The binder covered a patch of the target where a helix lay beside exposed strands, with loops closing off one end and charged side chains around a hydrophobic centre. The target was an LOR/SDH bifunctional enzyme conserved domain-containing protein from the Cyanobacteriota/Melainabacteria group.

Target sequence: MDYKCTVELKGDIFDTLRLTSVLDEIVDSGCICKIKELKVGEIRADDSYARIKIRSENRKALDDLIESLKKYGATPVKIVSKTIEIQGHIVDSLTLSKILDMIFSNNARCEVQEIKIGLEKKDFSYAKIKISTTNQQIMDNLLEKIIKQGAVLIEQ

The starting design was an 85-residue helical minibinder: MSEEFKEELEELIERLEELEKEAEELKDKRMFRVIKFLIRRLEVQSKQEKDEEDLKELFEIGKERIDFAEFVLKKRKEEEKKKKQ

Predicted structure:
């Protein structure tokens, strides 16, 4: 059984070597990491960002590591996921594209889990989309807007 | 890890090491440290990853980051050339 935690770092994380130190400490602790998002600030070095998923079979090792990583400015984030369902004439009304734009404009992620597009304008279409974000307030705001577009929240 | 994946990893790292030297010569400290991190990322994640699809994804990300570093350093070379004129 793997225990998981996601951390984020932001700011001047390359020039201060904090990101490299975080990676090295994860490895030294015997944990497994995957970088989920990496932004290198182009103009300002302090505009950089990283989000790292850390896994371990040992809960105590993971918890101790997360506490130790705080010295580098790595803070735990909670990934909030919700699944929505969209049905109807969603191509003609641009509903799907509007919803995708809302998701991406708020720096959320989506996974299209199912899609069935009618062949003609009057045909019924269906989409099932999983939305993920690191901020519950962003998720709440997104869902409010997306439901107004005709989407239905699916609890899983 | 298969021999093909080992060779691809070595090629990606060699290319990044070339770009690391180029960033150092241009005195671009940020790109030097970014590239050094990218090399370390490939080394760590390739050793930890056992799924071939996830490994292929890692190598594709590596190629995209190489393209990024090449673009940034090319612009820095062009800027240095303009300063000499």
């Amino acid at each position: 059984m793997d225990y998981k935690c996601t951390v984020e770092l932001k700011g001047d994380i390359f020039d201060t070597l904090r990101l490299t130190s975080v990676l090295d400490e994860i490895v030294d602790s015997g944990c497994i990491c995957k970088i989920k998002e990496l932004k290198v600030g182009e103009i300002r070095a302090d505009d950089s960002y990283a989000r790292i998923k850390i896994r371990s079979e040992n809960r105590k090792a993971l918890d101790d590591l997360i506490e130790s990583l705080k010295k580098y400015g790595a803070t735990p984030v909670k990934i909030v996921s919700k699944t929505i369902e969209i049905q109807g004439h969603i191509v003609d009304s641009l509903t799907l594209s509007k919803i995708l734009d809302m998701i991406f404009s708020n720096n959320a992620r989506c996974e299209v889990q199912e899609i069935k597009i009618g062949l003609e304008k009057k045909d019924f279409s269906y989409a099932k989309i999983k939305i993920s974000t690191t901020n519950q307030q962003i998720m709440d705001n997104l869902l409010e807007k997306i439901i107004k577009q005709g989407a239905v929240l699916i609890e899983q | 890890m298969s021999e093909e994946f080992k060779e691809e990893l070595e090629e990606l790292i060699e290319r990044l090491e070339e770009l690391e030297k180029e960033a150092e010569e241009l005195k671009d400290k940020r790109m030097f440290r970014v590239i050094k991190f990218l090399i370390r990322r490939l080394e760590v994640q390739s050793k930890q990853e056992k799924d071939e699809e996830d490994l292929k994804e890692l190598f594709e990300i590596g190629k995209e980051r190489i393209d990024f570093a090449e673009f940034v350093l090319k612009k820095r070379k062009e800027e240095e050339k303009k300063k000499k004129q």

All structures were computer models, and every effect on binding was a prediction from them, not a measurement. The binder's second helix made most of the contacts, with a loop and the third helix adding a few. Each step was compared with the parent sequence, meaning the best design up to that point. Replacements always refer to the binder.

The first step was R30E/F68Q. R30 had hydrogen-bonded to the target's G41 backbone and touched A45, while F68 had rested on target V40. The modelled interaction got weaker, and no reliable pose emerged. Glutamate may have been repelled by the target's acidic loops, though losing the ring at 68 could also have mattered.

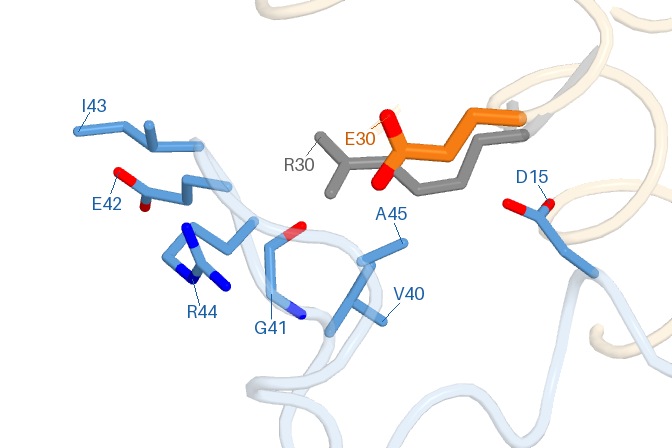
R30E laid onto the earlier design's pose near target D15, G41 and E42, with the old side chain gray, the new one orange and target residues blue. In every panel, a dashed line is a polar contact in that particular model; some don't hold up in repeat predictions, and the text doesn't count them.

R30F/V34I/R41W/F68M changed the same two positions along with V34, which lay against target F14 and V40, and R41, which lay against target I35. This weakened the modelled interaction and left the binder's placement uncertain. Three bulkier or more rigid side chains on one helix face may have been hard to accommodate.

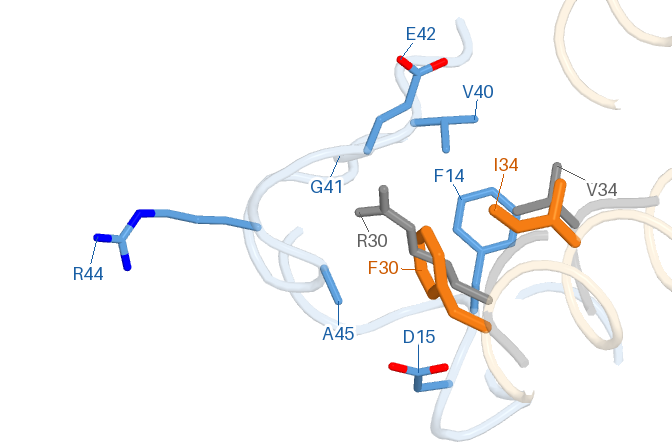
R30F and V34I with target F14, D15, V40 and G41.

Next came F37N/R65V. F37 had nestled among target F14, L19, L23, I35 and L38, and R65 had hydrogen-bonded to the L38 backbone. The modelled interaction was weaker, with no trustworthy pose. Small, polar asparagine was probably a poor filling for that hydrophobic hollow, and valine's side chain could not supply R65's hydrogen bond.

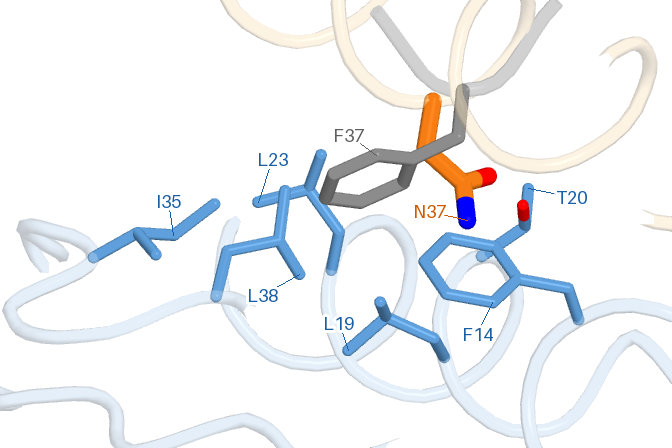
F37N laid onto the earlier design's pose among target F14, L19, L23, I35 and L38.

In R30D/V44F/F68W, the residues replaced had touched target G41 and A45 (R30), L23 and V27 (V44), and V40 (F68). The modelled interaction weakened and the pose was unresolved. An acid near the acidic loops and the two enlarged side chains were all plausible causes.

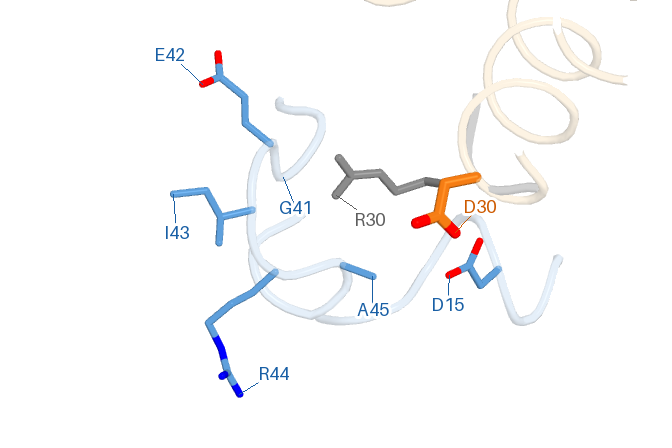
R30D laid onto the earlier design's pose near target D15, G41 and E42.

R40M/F68H replaced an arginine that had touched target L23 and formed a salt bridge with D24, along with the ring over target V40. The modelled interaction got stronger, and this became the parent sequence. M40 lay against L23 and D24, while H68 hydrogen-bonded to target E42. Either methionine's nonpolar fit against the helix or the new polar contact may have outweighed the lost salt bridge.

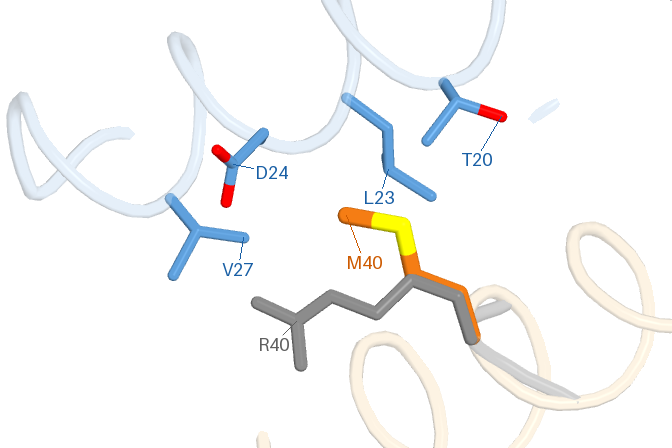
R40M with target T20, L23, D24 and V27.

The following step was R30H/R41M/Q45E. In the parent, R30 touched target D15, G41 and A45, R41 touched I35 and bonded to its backbone, and Q45 only grazed C33, K34 and I35. The modelled interaction became much stronger, and all three replacements were carried forward.

H30 kept the hydrogen bond to the target's G41 backbone, added one to D15, and touched I43 and R44. M41 stayed against I35, while E45 lay along target K34 and hydrogen-bonded to the I35 backbone. Binder K50 gained a bond to the target's C33 backbone, though R33, Q48 and R65 each lost a backbone bond. Histidine's compact polar ring seemed to suit the loops, and glutamate could accept a hydrogen bond from the strand edge, but their shares of the gain were not separable.

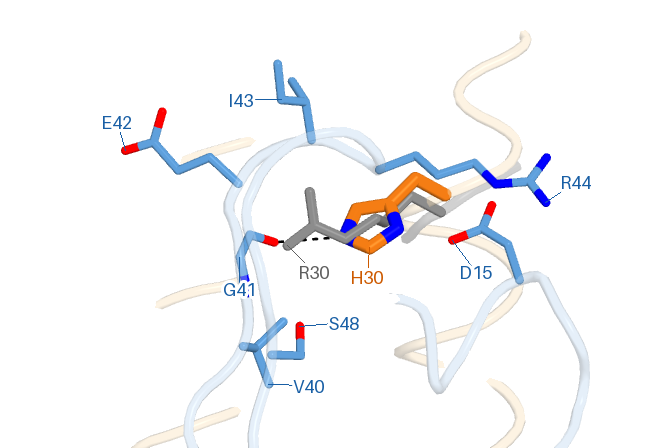
R30H with target D15, G41, I43 and R44.

R33H/E43R replaced R33, which lay over target F14, D15 and L17, and E43, which had no lasting contact. The modelled interaction was much weaker. H33 kept the same neighbours and R43 found no steady partner, but H30 slipped off target I43 and R44, and F37 off T20. These shifts did not show which replacement was responsible.

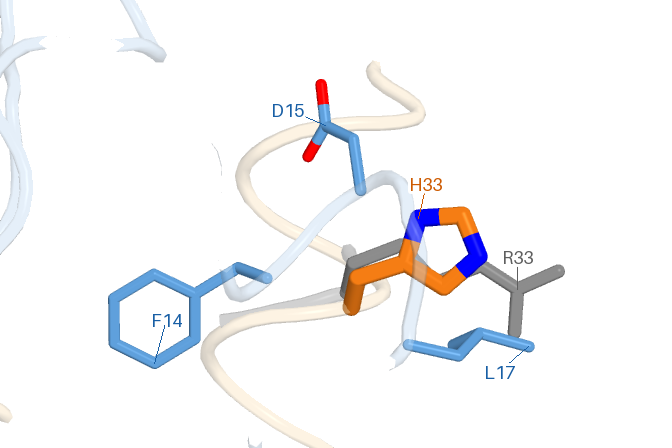
R33H with target F14, D15 and L17.

H30A/V34M exchanged the histidine bonded to target D15 and G41 and the valine against F14 and V40. A large weakening of the modelled interaction followed, without a dependable pose. Alanine could not reproduce histidine's side-chain hydrogen bonding, and methionine may have crowded the valine's site.

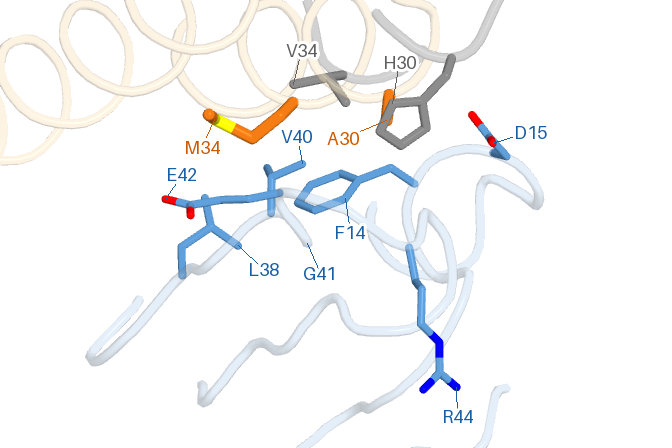
H30A and V34M with target F14, D15, V40 and G41.

In E7K/L12Q/R33H/E49A, only R33 had a steady place at the interface, on target F14, D15 and L17; E49 just brushed target R55. The modelled interaction got much weaker. H33 retained its contacts and the other new residues made no lasting ones, while H30 again left target I43 and R44. Glutamine at 12 might have disturbed the binder's own packing, but the contacts did not settle the cause.

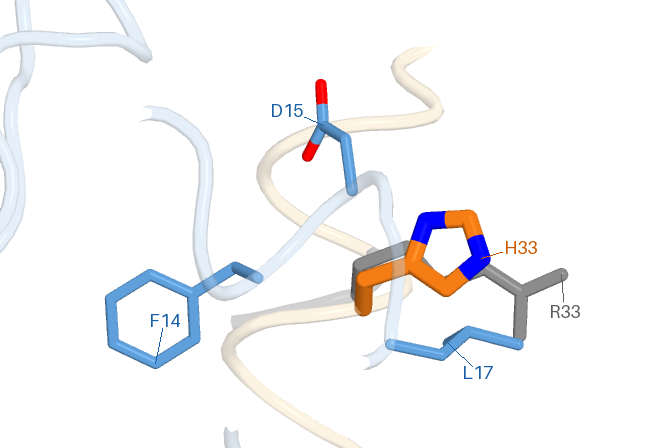
R33H beside target F14, D15 and L17.

R33H/I61L/V72I/K75R paired the same replacement over F14, D15 and L17 with changes in the third helix. There, I61 had skimmed target I35 and K36, V72 had touched E42, and K75 had formed a salt bridge with E42. The modelled interaction strengthened, giving a new parent sequence.

H33 touched F14 and D15 but no longer L17. L61 settled against I35, and I72 and R75 kept their predecessors' contacts with E42, although binder E57 lost a salt bridge to target K36. Since R33H had also appeared in two weaker variants, the gain more likely came from the third helix, perhaps through leucine's closer fit.

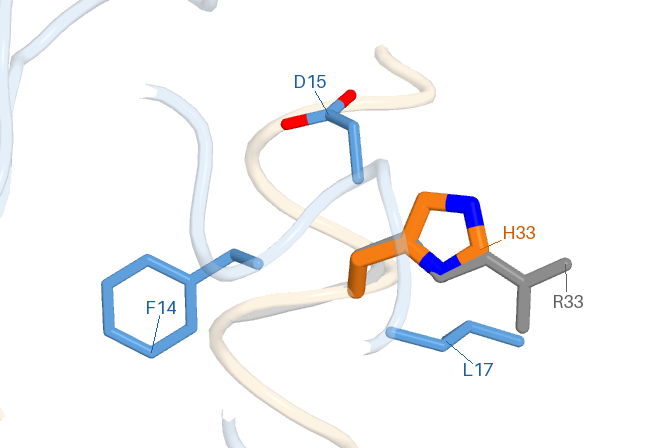
R33H against the target loop residues F14, D15 and L17.

V34I/E45W altered the valine against target F14 and V40 and the glutamate on target K34 and the I35 backbone. The modelled interaction was far weaker, and the binder could not be placed reliably. Tryptophan could not accept a hydrogen bond as glutamate did, and isoleucine may have been too large for its site.

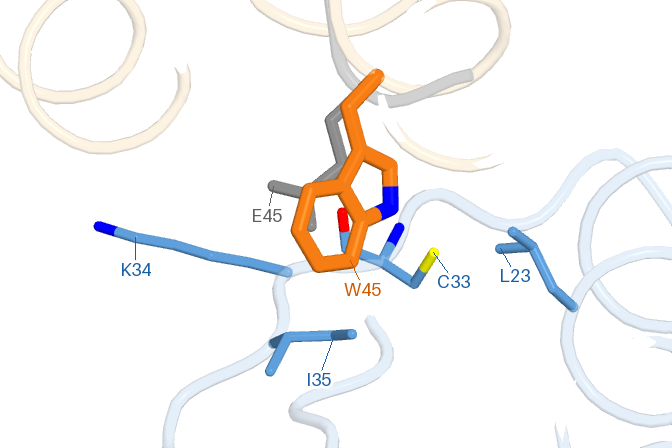
E45W with target C33, K34 and I35.

M41Y/V44F put rings where M41 had touched target I35 and V44 had touched L23 and V27. The modelled interaction weakened greatly. Y41 added L23 and a bond to the I35 backbone, and F44 added target C33. However, F37 lost target L38, and E45 lost its hold on K34 and I35. The rings apparently made their own contacts at the expense of their neighbours'.

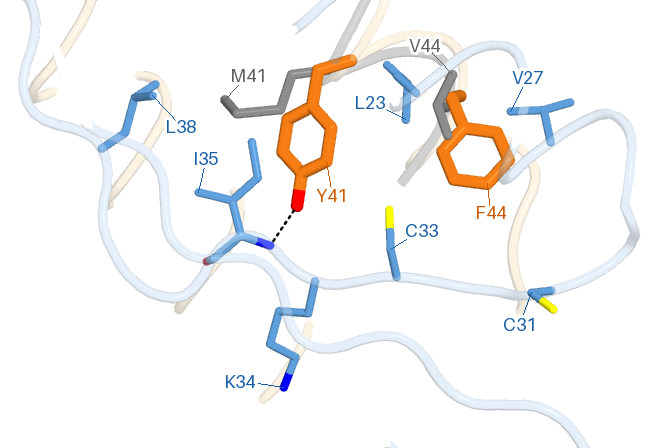
V44F and M41Y with target L23, V27, C33 and I35.

Then came M40K/E49A/K83A. M40 had covered target T20, L23 and D24, E49 had grazed R55, and K83 had no steady partner. The modelled interaction got much weaker. K40 restored the salt bridge with D24 and kept T20 but lost L23, and neither alanine held a contact. H30 also left target I43 and R44, and K50 left C33. Together with the earlier R40M result, this suggested that nonpolar packing served position 40 better than charge pairing, though neither replacement was tested alone.

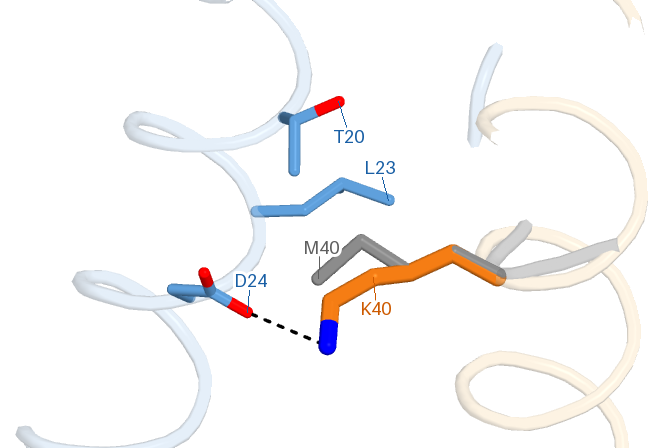
M40K with target T20, L23 and D24.

H30Y/V34I/R65L replaced the histidine bonded to target D15 and G41, the valine on F14 and V40, and an arginine now resting on L38. The modelled interaction came out much weaker, with no credible pose. Tyrosine may have been too long for the loop site, although V34I had also been present in two other variants without a reliable pose.

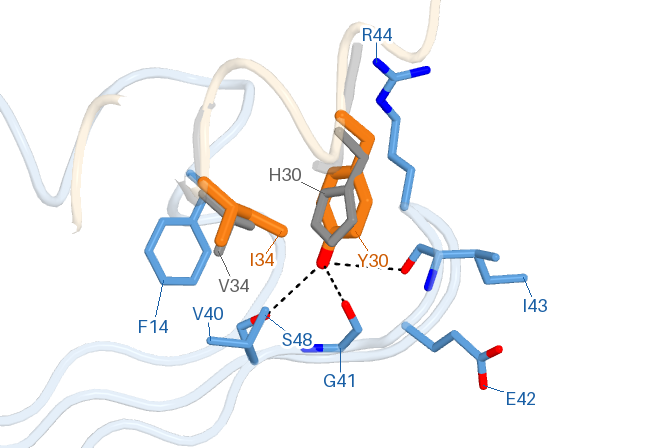
H30Y and V34I with target F14, V40, G41 and R44.

F37L/R65K changed the ring among target F14, L19, L23, I35 and L38, and the arginine on L38. This made the modelled interaction much weaker. L37 kept F14, L19 and L23 but reached neither I35 nor L38, and L61 also came off I35. K65 held onto L38 and added a backbone hydrogen bond, so the likelier fault was leucine's failure to span the hollow.

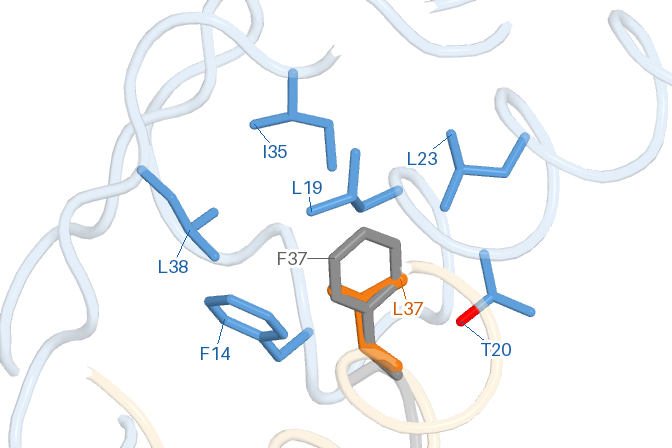
F37L among target F14, L19, L23, I35 and L38.

F37L/R75E combined the same change in the hollow with replacement of the arginine paired with target E42. The modelled interaction was again much weaker, and this time the pose was uncertain. Facing E42 with a like charge probably compounded the loss of the ring.

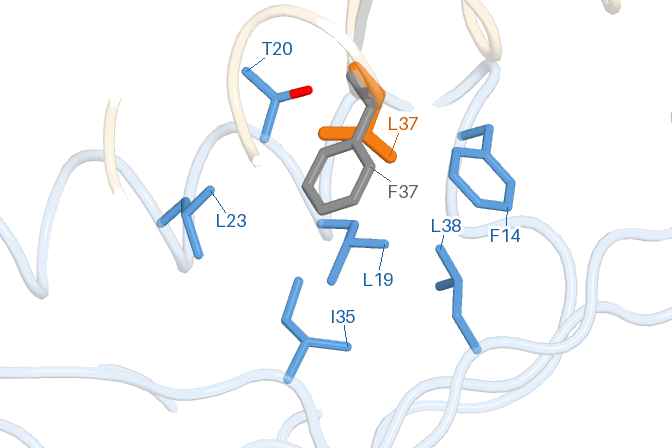
F37L laid onto the earlier design's pose with target F14, L23, I35 and L38.

In V44Q/D54N, V44 had rested on target L23 and V27, and D54 had formed a salt bridge with target K34. The modelled interaction got far weaker, leaving no well-defined pose. Glutamine brought a polar group to a nonpolar patch and asparagine removed the charge, and either could have contributed.

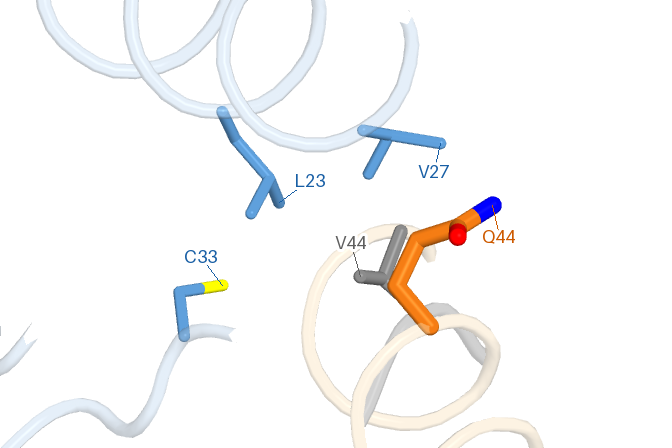
V44Q with target L23, V27 and C33.

E20A/V34A/D67N/E78A changed the valine against target F14 and V40 and three acidic residues with no steady target contact. The modelled interaction weakened sharply, and no reliable pose was found. Alanine may have left a gap at 34, though the other replacements could have acted through the binder's fold or overall charge.

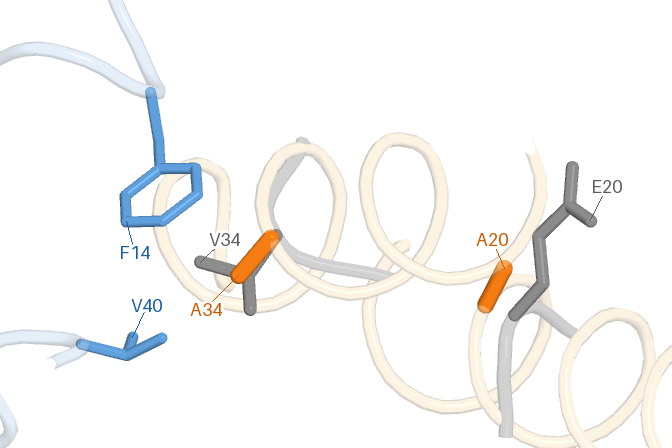
V34A and E20A, with target F14 and V40.

The best design was the one from the tenth step, with a confidently modelled interface and a much stronger predicted interaction than the start. It carried R30H/R33H/R40M/R41M/Q45E/I61L/F68H/V72I/K75R.

Final sequence: MSEEFKEELEELIERLEELEKEAEELKDKHMFHVIKFLIMMLEVESKQEKDEEDLKELFELGKERIDHAEFILKRRKEEEKKKKQ

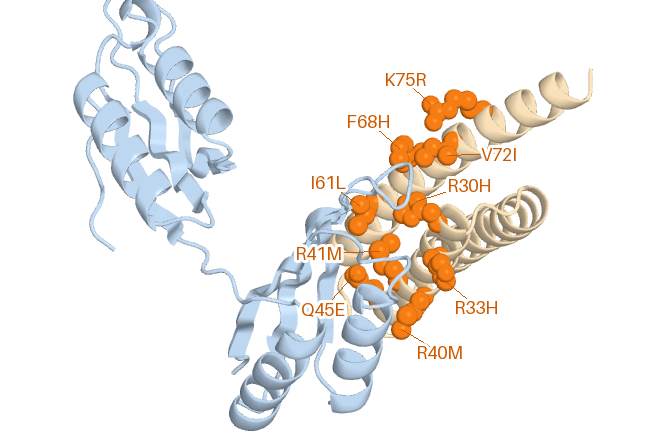
The final complex, with the target pale blue, the binder pale orange and the side chains that differ from the start as orange spheres.

The predictions favoured a binder with F37 spanning the target's hollow of F14, L19, L23, I35 and L38. Around it they favoured moderately sized nonpolar side chains: V34 on target F14 and V40, M40 and V44 on the target helix, and M41 and L61 on I35. At the loop end, histidine was the preferred residue at binder position 30, bonding to target D15 and G41, while R75 paired with target E42. Along the strand edge, binder E45, Q48 and K50 hydrogen-bonded to the target backbone, and D54 and E57 paired with target K34.

The predictions argued against a smaller residue at binder position 37, any departure from valine at 34 or 44, rings at 41 or 45, positive charge at 40, and acids at 30 or 75. Every step combined several replacements, so these preferences remained inferences about the individual positions.